The starting design was a 94-residue helical minibinder that lay against a bacterial toxin, or possibly a single domain of one, mainly through its third and fourth helices.

Target: MKSKIIYRFDPEKNTLLINKRGISFEEIISILEATGPIDVISHPNIKKYPKQEMYVIEIDSYIYLVPFVREKNSIFLKTVFPSRKATKKYLSEVIKYV

Starting design: QLQLLRLLASMSPEERERFKEIAALAKEAGRRIAIKLARQPDLSQQTKWEYVRAEAREFVARHGPEFKDERVEKQLYGIFEKAYFKWKRILRAQ

Predicted complex (target, then binder):
Amino acid sequence: MKSKIIYRFDPEKNTLLINKRGISFEEIISILEATGPIDVISHPNIKKYPKQEMYVIEIDSYIYLVPFVREKNSIFLKTVFPSRKATKKYLSEVIKYV
Amino acid sequence: QLQLLRLLASMSPEERERFKEIAALAKEAGRRIAIKLARQPDLSQQTKWEYVRAEAREFVARHGPEFKDERVEKQLYGIFEKAYFKWKRILRAQ
């Protein structure tokens, strides 16, 4: 029997993301549970966020990065932001599907 | 997307065509739910999320078993919810 991954997030941050981008952690969790991330990469700001990782996901033909922290029994999602650099890197190799 | 392409490659032509047919139904169902919930502004985000997940599970329970593949069921579930979130954004922009 496989354990289900438990995702956690700050509800106030979720509200801010919805208001700012129309993207919620619920949508991110939906993607992670259904298909998983495209990739998992290290946070580019190593000095401020050493060893922190980010999920690479696609929403509406654009790449978003989702910094997270691994906890004992869960993954805490910190935020979501779009990346033009990652969009060029990952979507040039992905066939869009409807 | 790469996972979906690999899964489709593992299907016969008939299975792929059936999958595309069911995927289209999933997209329409997700759209319909987004429209329905947009009309209910008093429902909390959590309540709407729970409703969407229940509807997606019901859709997959109805249409998924013919494929006899948990990976296909996960893809259909994801397609349903992806359509919901896409249309939620479209309707919010109006």

From helix 3, the binder's Q45 and W49 rested on target E26, with W49 also reaching target S30. Binder R53 formed a salt bridge with target E33, close to the like charge of target K4. From helix 4, E81 hydrogen-bonded to target S30, and F85 covered target E26, E27 and S30. Binder R89 paired with target E27 and D60 and hydrogen-bonded to the backbone of target G22, while R92 bonded to the backbone of target I18 and N19. At the binder's N-terminus, Q1 met target V94 and Q3 bonded to the backbone of target T35.

Every structure and outcome here came from computer prediction, and none from an assay. Each mutant was made from the best design so far and compared with it.

The first mutant was K74R+G78N. Of the two, the starting design was the better predicted binder. In helix 4, K74 had grazed target E33 and A34, whereas arginine brushed only A34. Asparagine at 78 sat more firmly against A34 than glycine had, but binder E81 stopped resting on target S30. The added bulk may have nudged the helix away from that serine.

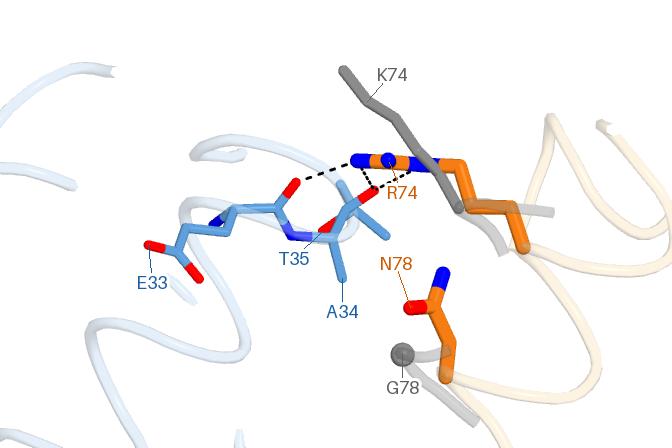
K74R+G78N near target E33, A34 and T35, with old side chains in gray, new ones in orange and target residues in blue. Throughout, dashed lines are the polar contacts of just the one model drawn; a bond that most other predictions lack is treated as absent in the text.

Once L5H+Q40R+K74R was in the sequence, predicted affinity was about the same, and the starting design stayed. Positions 5, in helix 1, and 40, in a loop, had no lasting target contact before or after. R74 skimmed target E33 and A34 as lysine had. Its tolerance here suggested, without proving it, that G78N had caused the previous decline.

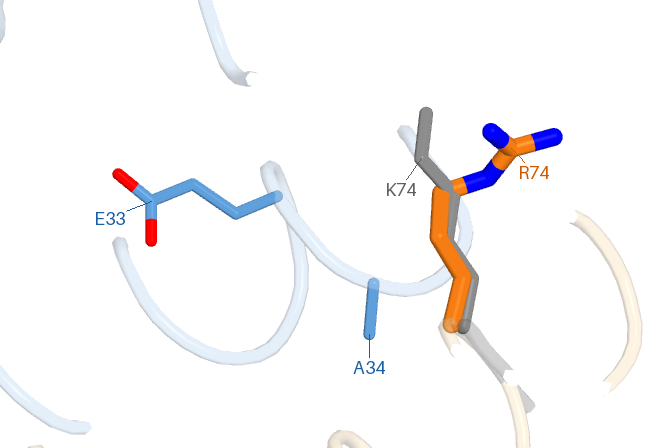
K74R beside target E33 and A34.

Q45K brought a large decline in predicted affinity, and the mutant could not be placed reliably on the target. Q45, in helix 3, had lain against target E26. A lysine might have seemed a good partner for that glutamate, but the size or neutral amide of glutamine apparently mattered more than opposite charge.

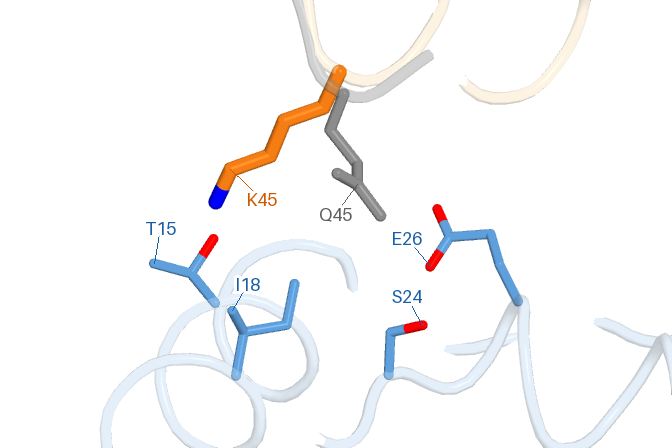
Q45K laid onto the earlier pose, with target T15, I18, S24 and E26.

Between L4H+R89T and the best design so far, the prediction favored the existing design by far. No dependable complex emerged. L4, in helix 1, had made no regular target contact, while R89 had engaged target G22, E27 and D60. A short, neutral threonine could not supply those salt bridges, making position 89 the likelier cause.

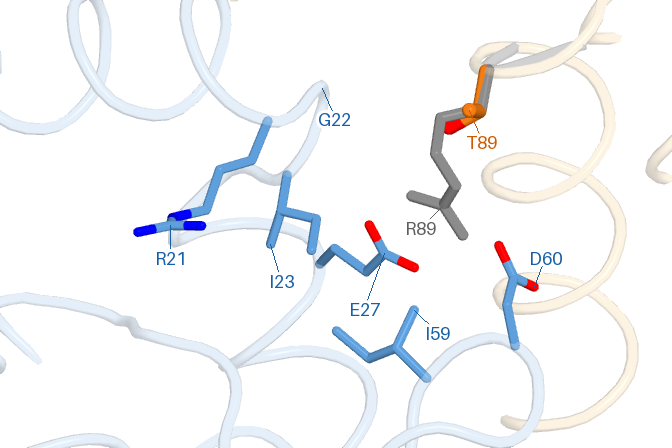
R89T superimposed on the earlier pose, with target R21, G22, I23, E27, I59 and D60.

With R89Y alone, expected affinity was far lower and the binding position became uncertain. This mutant isolated position 89. Tyrosine was large and could donate a hydrogen bond, but it had no positive charge for target E27 and D60. The site seemed to need arginine's guanidinium group, which could serve both acids and the backbone of target G22.

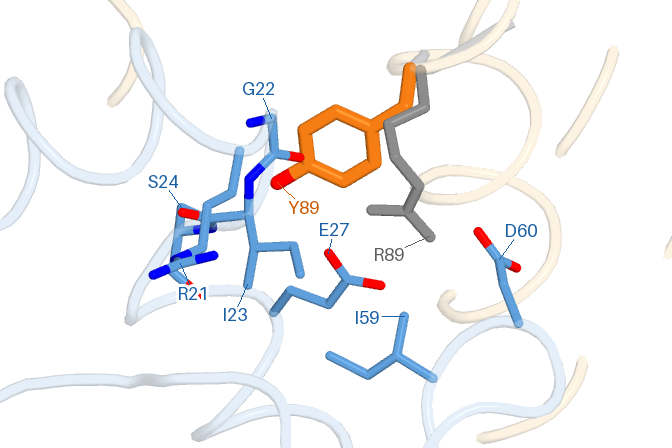
R89Y laid onto the earlier pose, with target R21, G22, I23, S24, E27, I59 and D60.

Q75M showed no real departure in predicted affinity and was not carried forward. The glutamine, in helix 4, had only grazed target T35, and methionine settled more fully against it. A nonpolar side chain was a reasonable neighbor for threonine's methyl group, but the closer contact earned nothing evident.

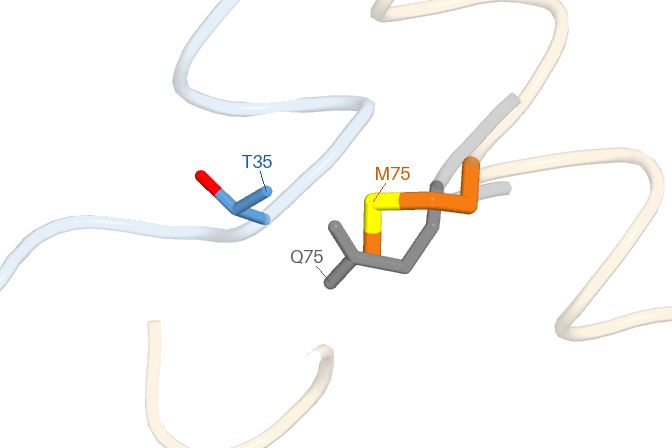
Q75M next to target T35.

Set against the starting design, Y77G was the better predicted binder, and it became the best design so far. Neither tyrosine nor glycine at this helix 4 position had a consistent target contact, so the contacts did not explain the gain. Removing the ring may have let the binder's helices settle differently, although glycine usually makes a helix less stable.

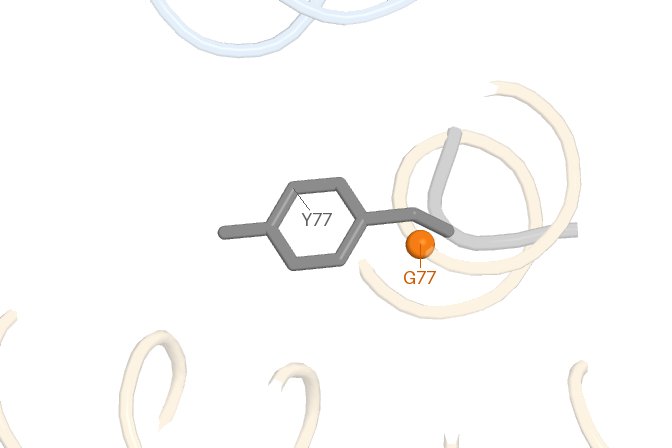
Y77G, with no target residue near enough to be drawn.

After W49R, modelled affinity was much lower. The tryptophan in helix 3 had rested on target E26, while arginine only brushed E26 and I29 and formed no salt bridge. Elsewhere, binder Q1 gained contact with target E58 and R92 with target I18, without making up the loss. The broad ring probably gave a fit that a slender, charged chain could not.

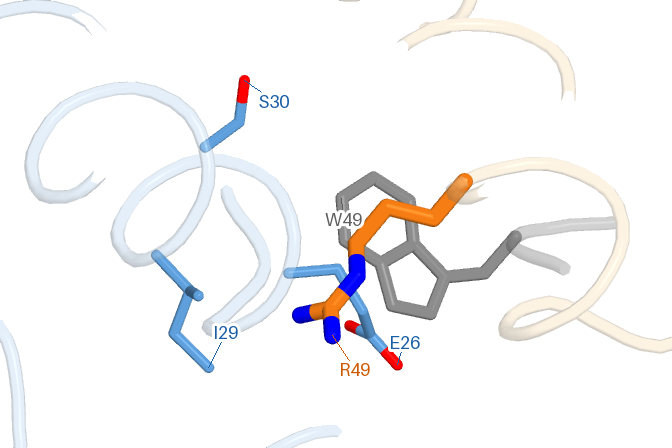
W49R with target E26, I29 and S30.

Q1M+F85P+R92L produced a steep predicted decline and left no trustworthy pose. Q1 had lightly touched target E58 and V94, F85 had covered target E26 and E27, and R92 had bonded to the backbone of target I18. Proline removed the aromatic ring and probably distorted helix 4, while leucine had no side-chain donor. The shares of the three replacements could not be separated.

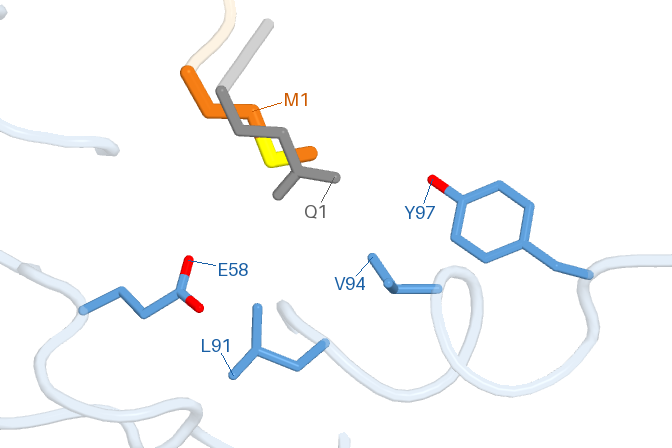
Q1M placed on the earlier pose, with target E58, L91, V94 and Y97.

Compared with Q45G+K74F+F85I, the best design so far was predicted to bind far better, and the mutant found no settled position. In that design Q45 hydrogen-bonded to target E26, which glycine could not do. Isoleucine lacked the flat face that F85 presented to target E26 and E27. K74F removed a positive charge near target K2, but any relief from repulsion was apparently outweighed.

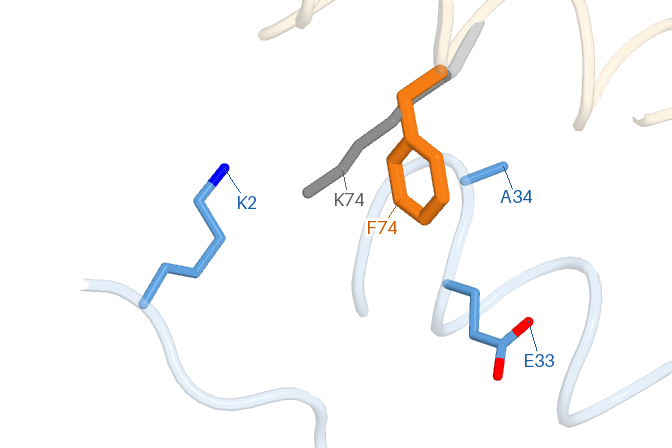
K74F overlaid on the earlier pose, with target K2, E33 and A34.

Once Q3G+R53E was introduced, predicted affinity fell sharply and the complex became unreliable. Q3, in helix 1, had leaned on target T35 and bonded to its backbone, and glycine left no side chain for either role. In helix 3, R53E turned the salt-bridge partner of target E33 into a like charge. Repulsion was a plausible cause, though neither replacement was tested alone.

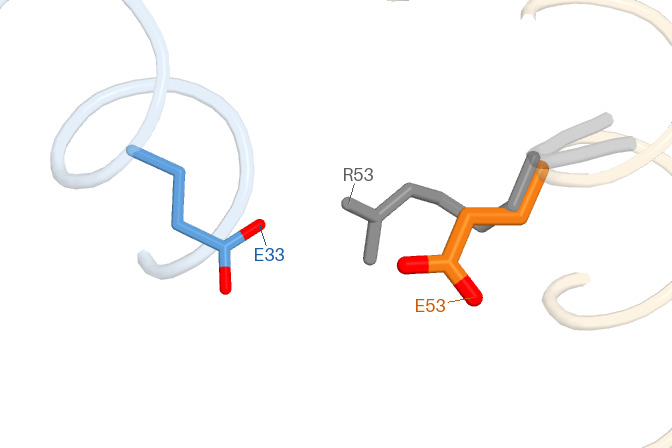
R53E beside target E33.

Q45M+F85K+R92Y marked a large predicted decline, with no convincing placement on the target. Methionine kept roughly the length of Q45 but lacked its amide for target E26. Lysine offered charge to target E26 and E27 at the cost of F85's ring, and tyrosine displaced the arginine that had bonded to the backbone of target I18. Any of these could have contributed.

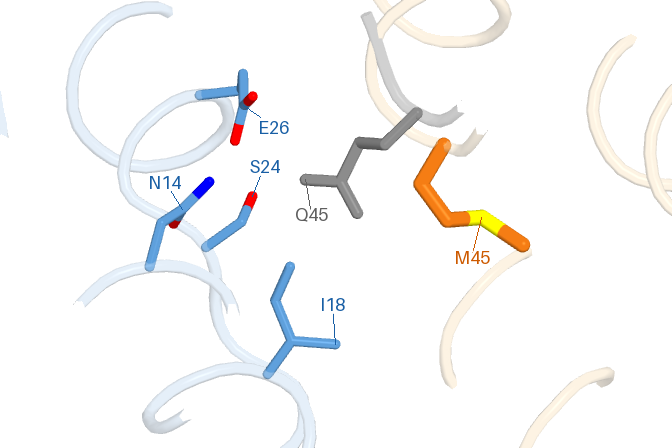
Q45M laid onto the earlier pose, with target N14, I18, S24 and E26.

Of E70K+R89L and the best design so far, the mutant was by far the weaker predicted binder, and its pose was unresolved. Binder E70, in helix 4, had formed a salt bridge with target K2, so lysine there meant facing a like charge. Leucine at 89 gave target E27 and D60 no ionic partner. Attractions at both ends of the helix were thus removed together.

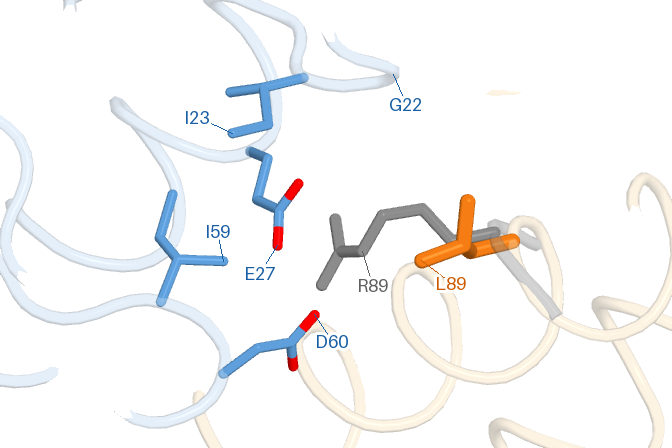
R89L superimposed on the earlier pose, with target G22, I23, E27, I59 and D60.

With Q45R+R89Q in place, expected affinity was far lower, and no binding arrangement could be trusted. The exchange preserved the binder's net charge but moved an arginine from target E27 and D60 to the position that had bonded to target E26. Both positions had already proved sensitive alone, suggesting that the location of a charge mattered more than the total.

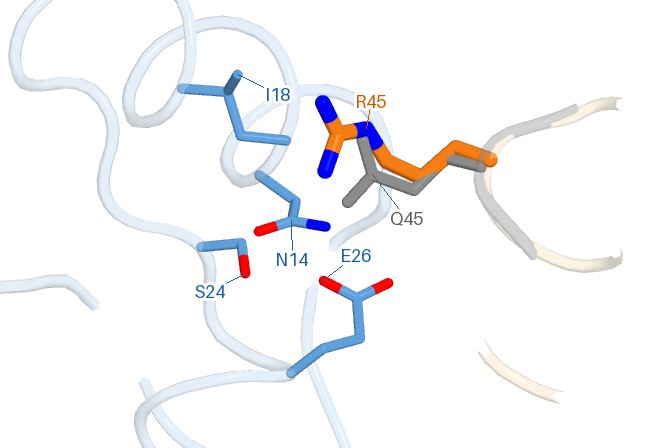
Q45R placed on the earlier pose, with target N14, I18, S24 and E26.

Q3S+R89E gave a large predicted loss and no dependable pose. Serine was probably too short to reproduce Q3's hold on target T35. Glutamate at 89 brought a negative charge to where arginine had paired with target E27 and D60, which seemed the more serious mismatch.

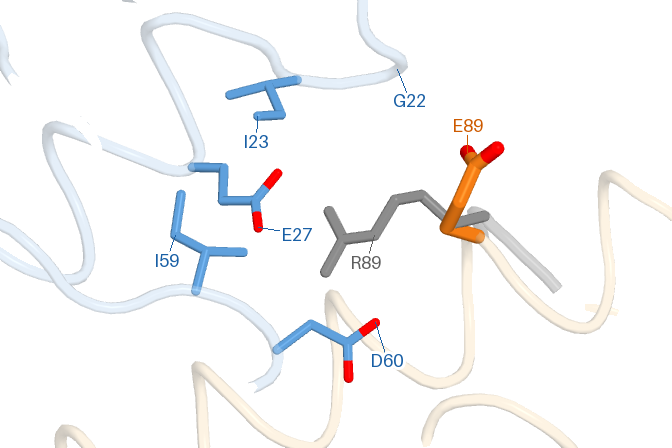
R89E with target G22, I23, E27, I59 and D60.

Between F85D and the best design so far, the prediction strongly favored keeping phenylalanine, and the mutant could not be positioned with confidence. This isolated position 85. Its ring had lain across target E26 and E27, presumably on their hydrocarbon stems. Aspartate both shrank that surface and added an acid beside two others. Since proline, isoleucine and lysine had also appeared in much weaker mutants, repulsion was perhaps only part of the reason.

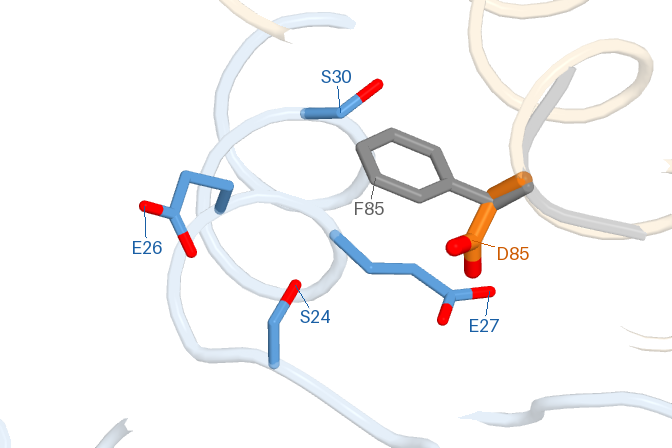
F85D overlaid on the earlier pose, with target S24, E26, E27 and S30.

Once E70D+R89N was in the sequence, computed affinity was much lower. Here a pose survived and showed what was missing. Aspartate kept the charge of E70 but, being shorter, lost the salt bridge to target K2. Asparagine only skimmed target G22 and E27, and the salt bridges to E27 and D60 disappeared. Reach appeared to matter as well as polarity.

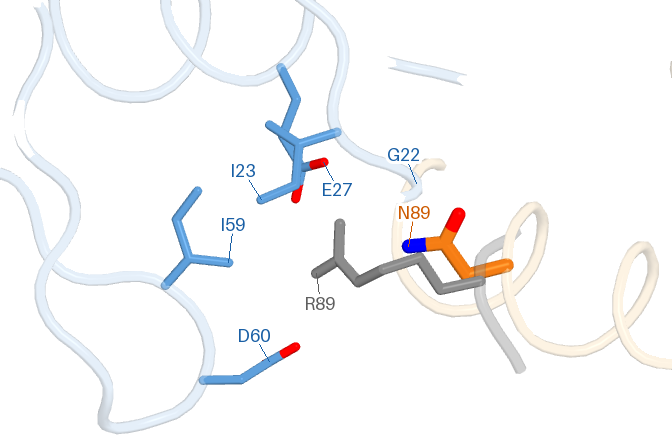
R89N with target G22, I23, E27, I59 and D60.

K74R+K82Q was a predicted improvement and became the best design so far, retaining Y77G. In helix 4, K74 had sat near the like charge of target K2, whereas R74 rested on target A34. K82 had lacked a lasting contact, but Q82 lay against target I31, where a neutral chain plausibly suited the nonpolar surface. K74R had brought no gain in earlier combinations, so the benefit may have come from K82Q, the pairing or the Y77G background.

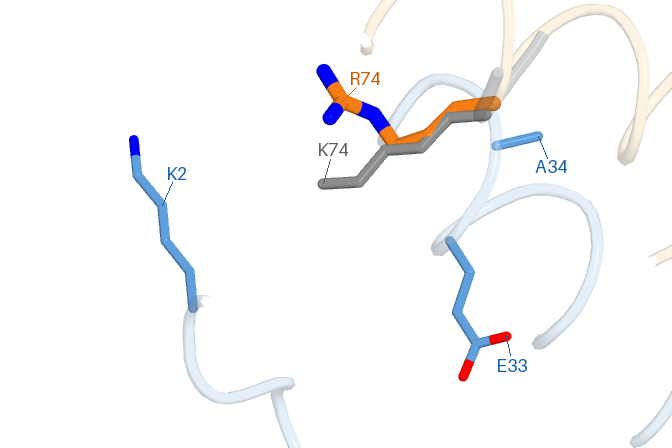
K74R with target K2, E33 and A34.

Set beside that design, Q1S+Q3L+L5H was the better predicted binder and was carried forward. L3 gave up glutamine's hydrogen bonds to target T35 but lay against both T35 and I38. S1 only grazed target E58, where Q1 had been firmly in contact, and H5 lost leucine's contact with target Y97. Meanwhile, binder L2 gained contact with target I38, and Q45 with target E26. The N-terminus seemed to have resettled with two leucines on a nonpolar patch, though no single replacement could be credited.

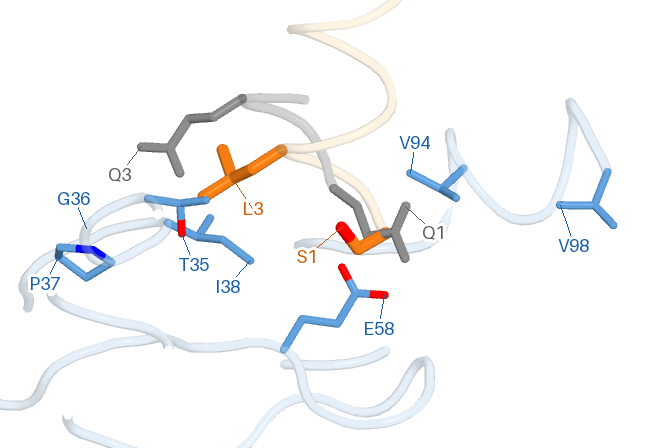
Q3L and Q1S with target T35, G36, P37, I38, E58, V94 and V98.

The best design overall carried Q1S+Q3L+L5H+K74R+Y77G+K82Q. It had a confidently modelled interface and was predicted to bind far better than the starting design.

Final design: SLLLHRLLASMSPEERERFKEIAALAKEAGRRIAIKLARQPDLSQQTKWEYVRAEAREFVARHGPEFKDERVERQLGGIFEQAYFKWKRILRAQ

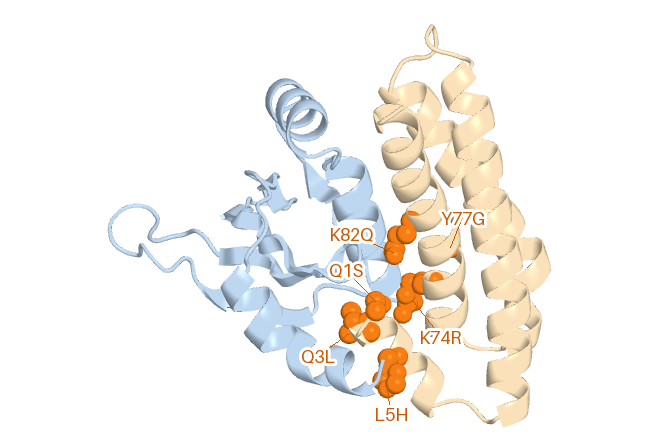
The whole final complex, with the target in pale blue, the binder in pale orange and side chains that differ from the start as orange spheres.

The predictions favored a binder that met the target's acidic face with a few well-placed side chains. Single replacements gave the clearest evidence. Binder position 89 called for arginine, reaching target E27, D60 and the backbone of G22. Position 45 called for glutamine's neutral amide at target E26. Positions 49 and 85 called for broad aromatic rings, with tryptophan over target E26 and S30 and phenylalanine over target E26 and E27. Binder R53 paired with target E33 and binder E81 with target S30, although neither was tested alone.

Around that core, the favored design used close, largely nonpolar contact: leucines at binder positions 2 and 3 against target I38, Q82 against target I31, and R74 against target A34. Position 75 accepted glutamine or methionine beside target T35, and glycine was preferred to tyrosine at 77 for reasons the contacts did not reveal.

The changes to avoid, according to the predictions, were removing the arginine at 89 or either aromatic ring, placing acids opposite target E26, E27, E33 or D60, and possibly adding bulk at 78. Extra positive charge was no general remedy for this acidic surface, since lysine at 45 and arginine at 49 each sharply lowered predicted affinity.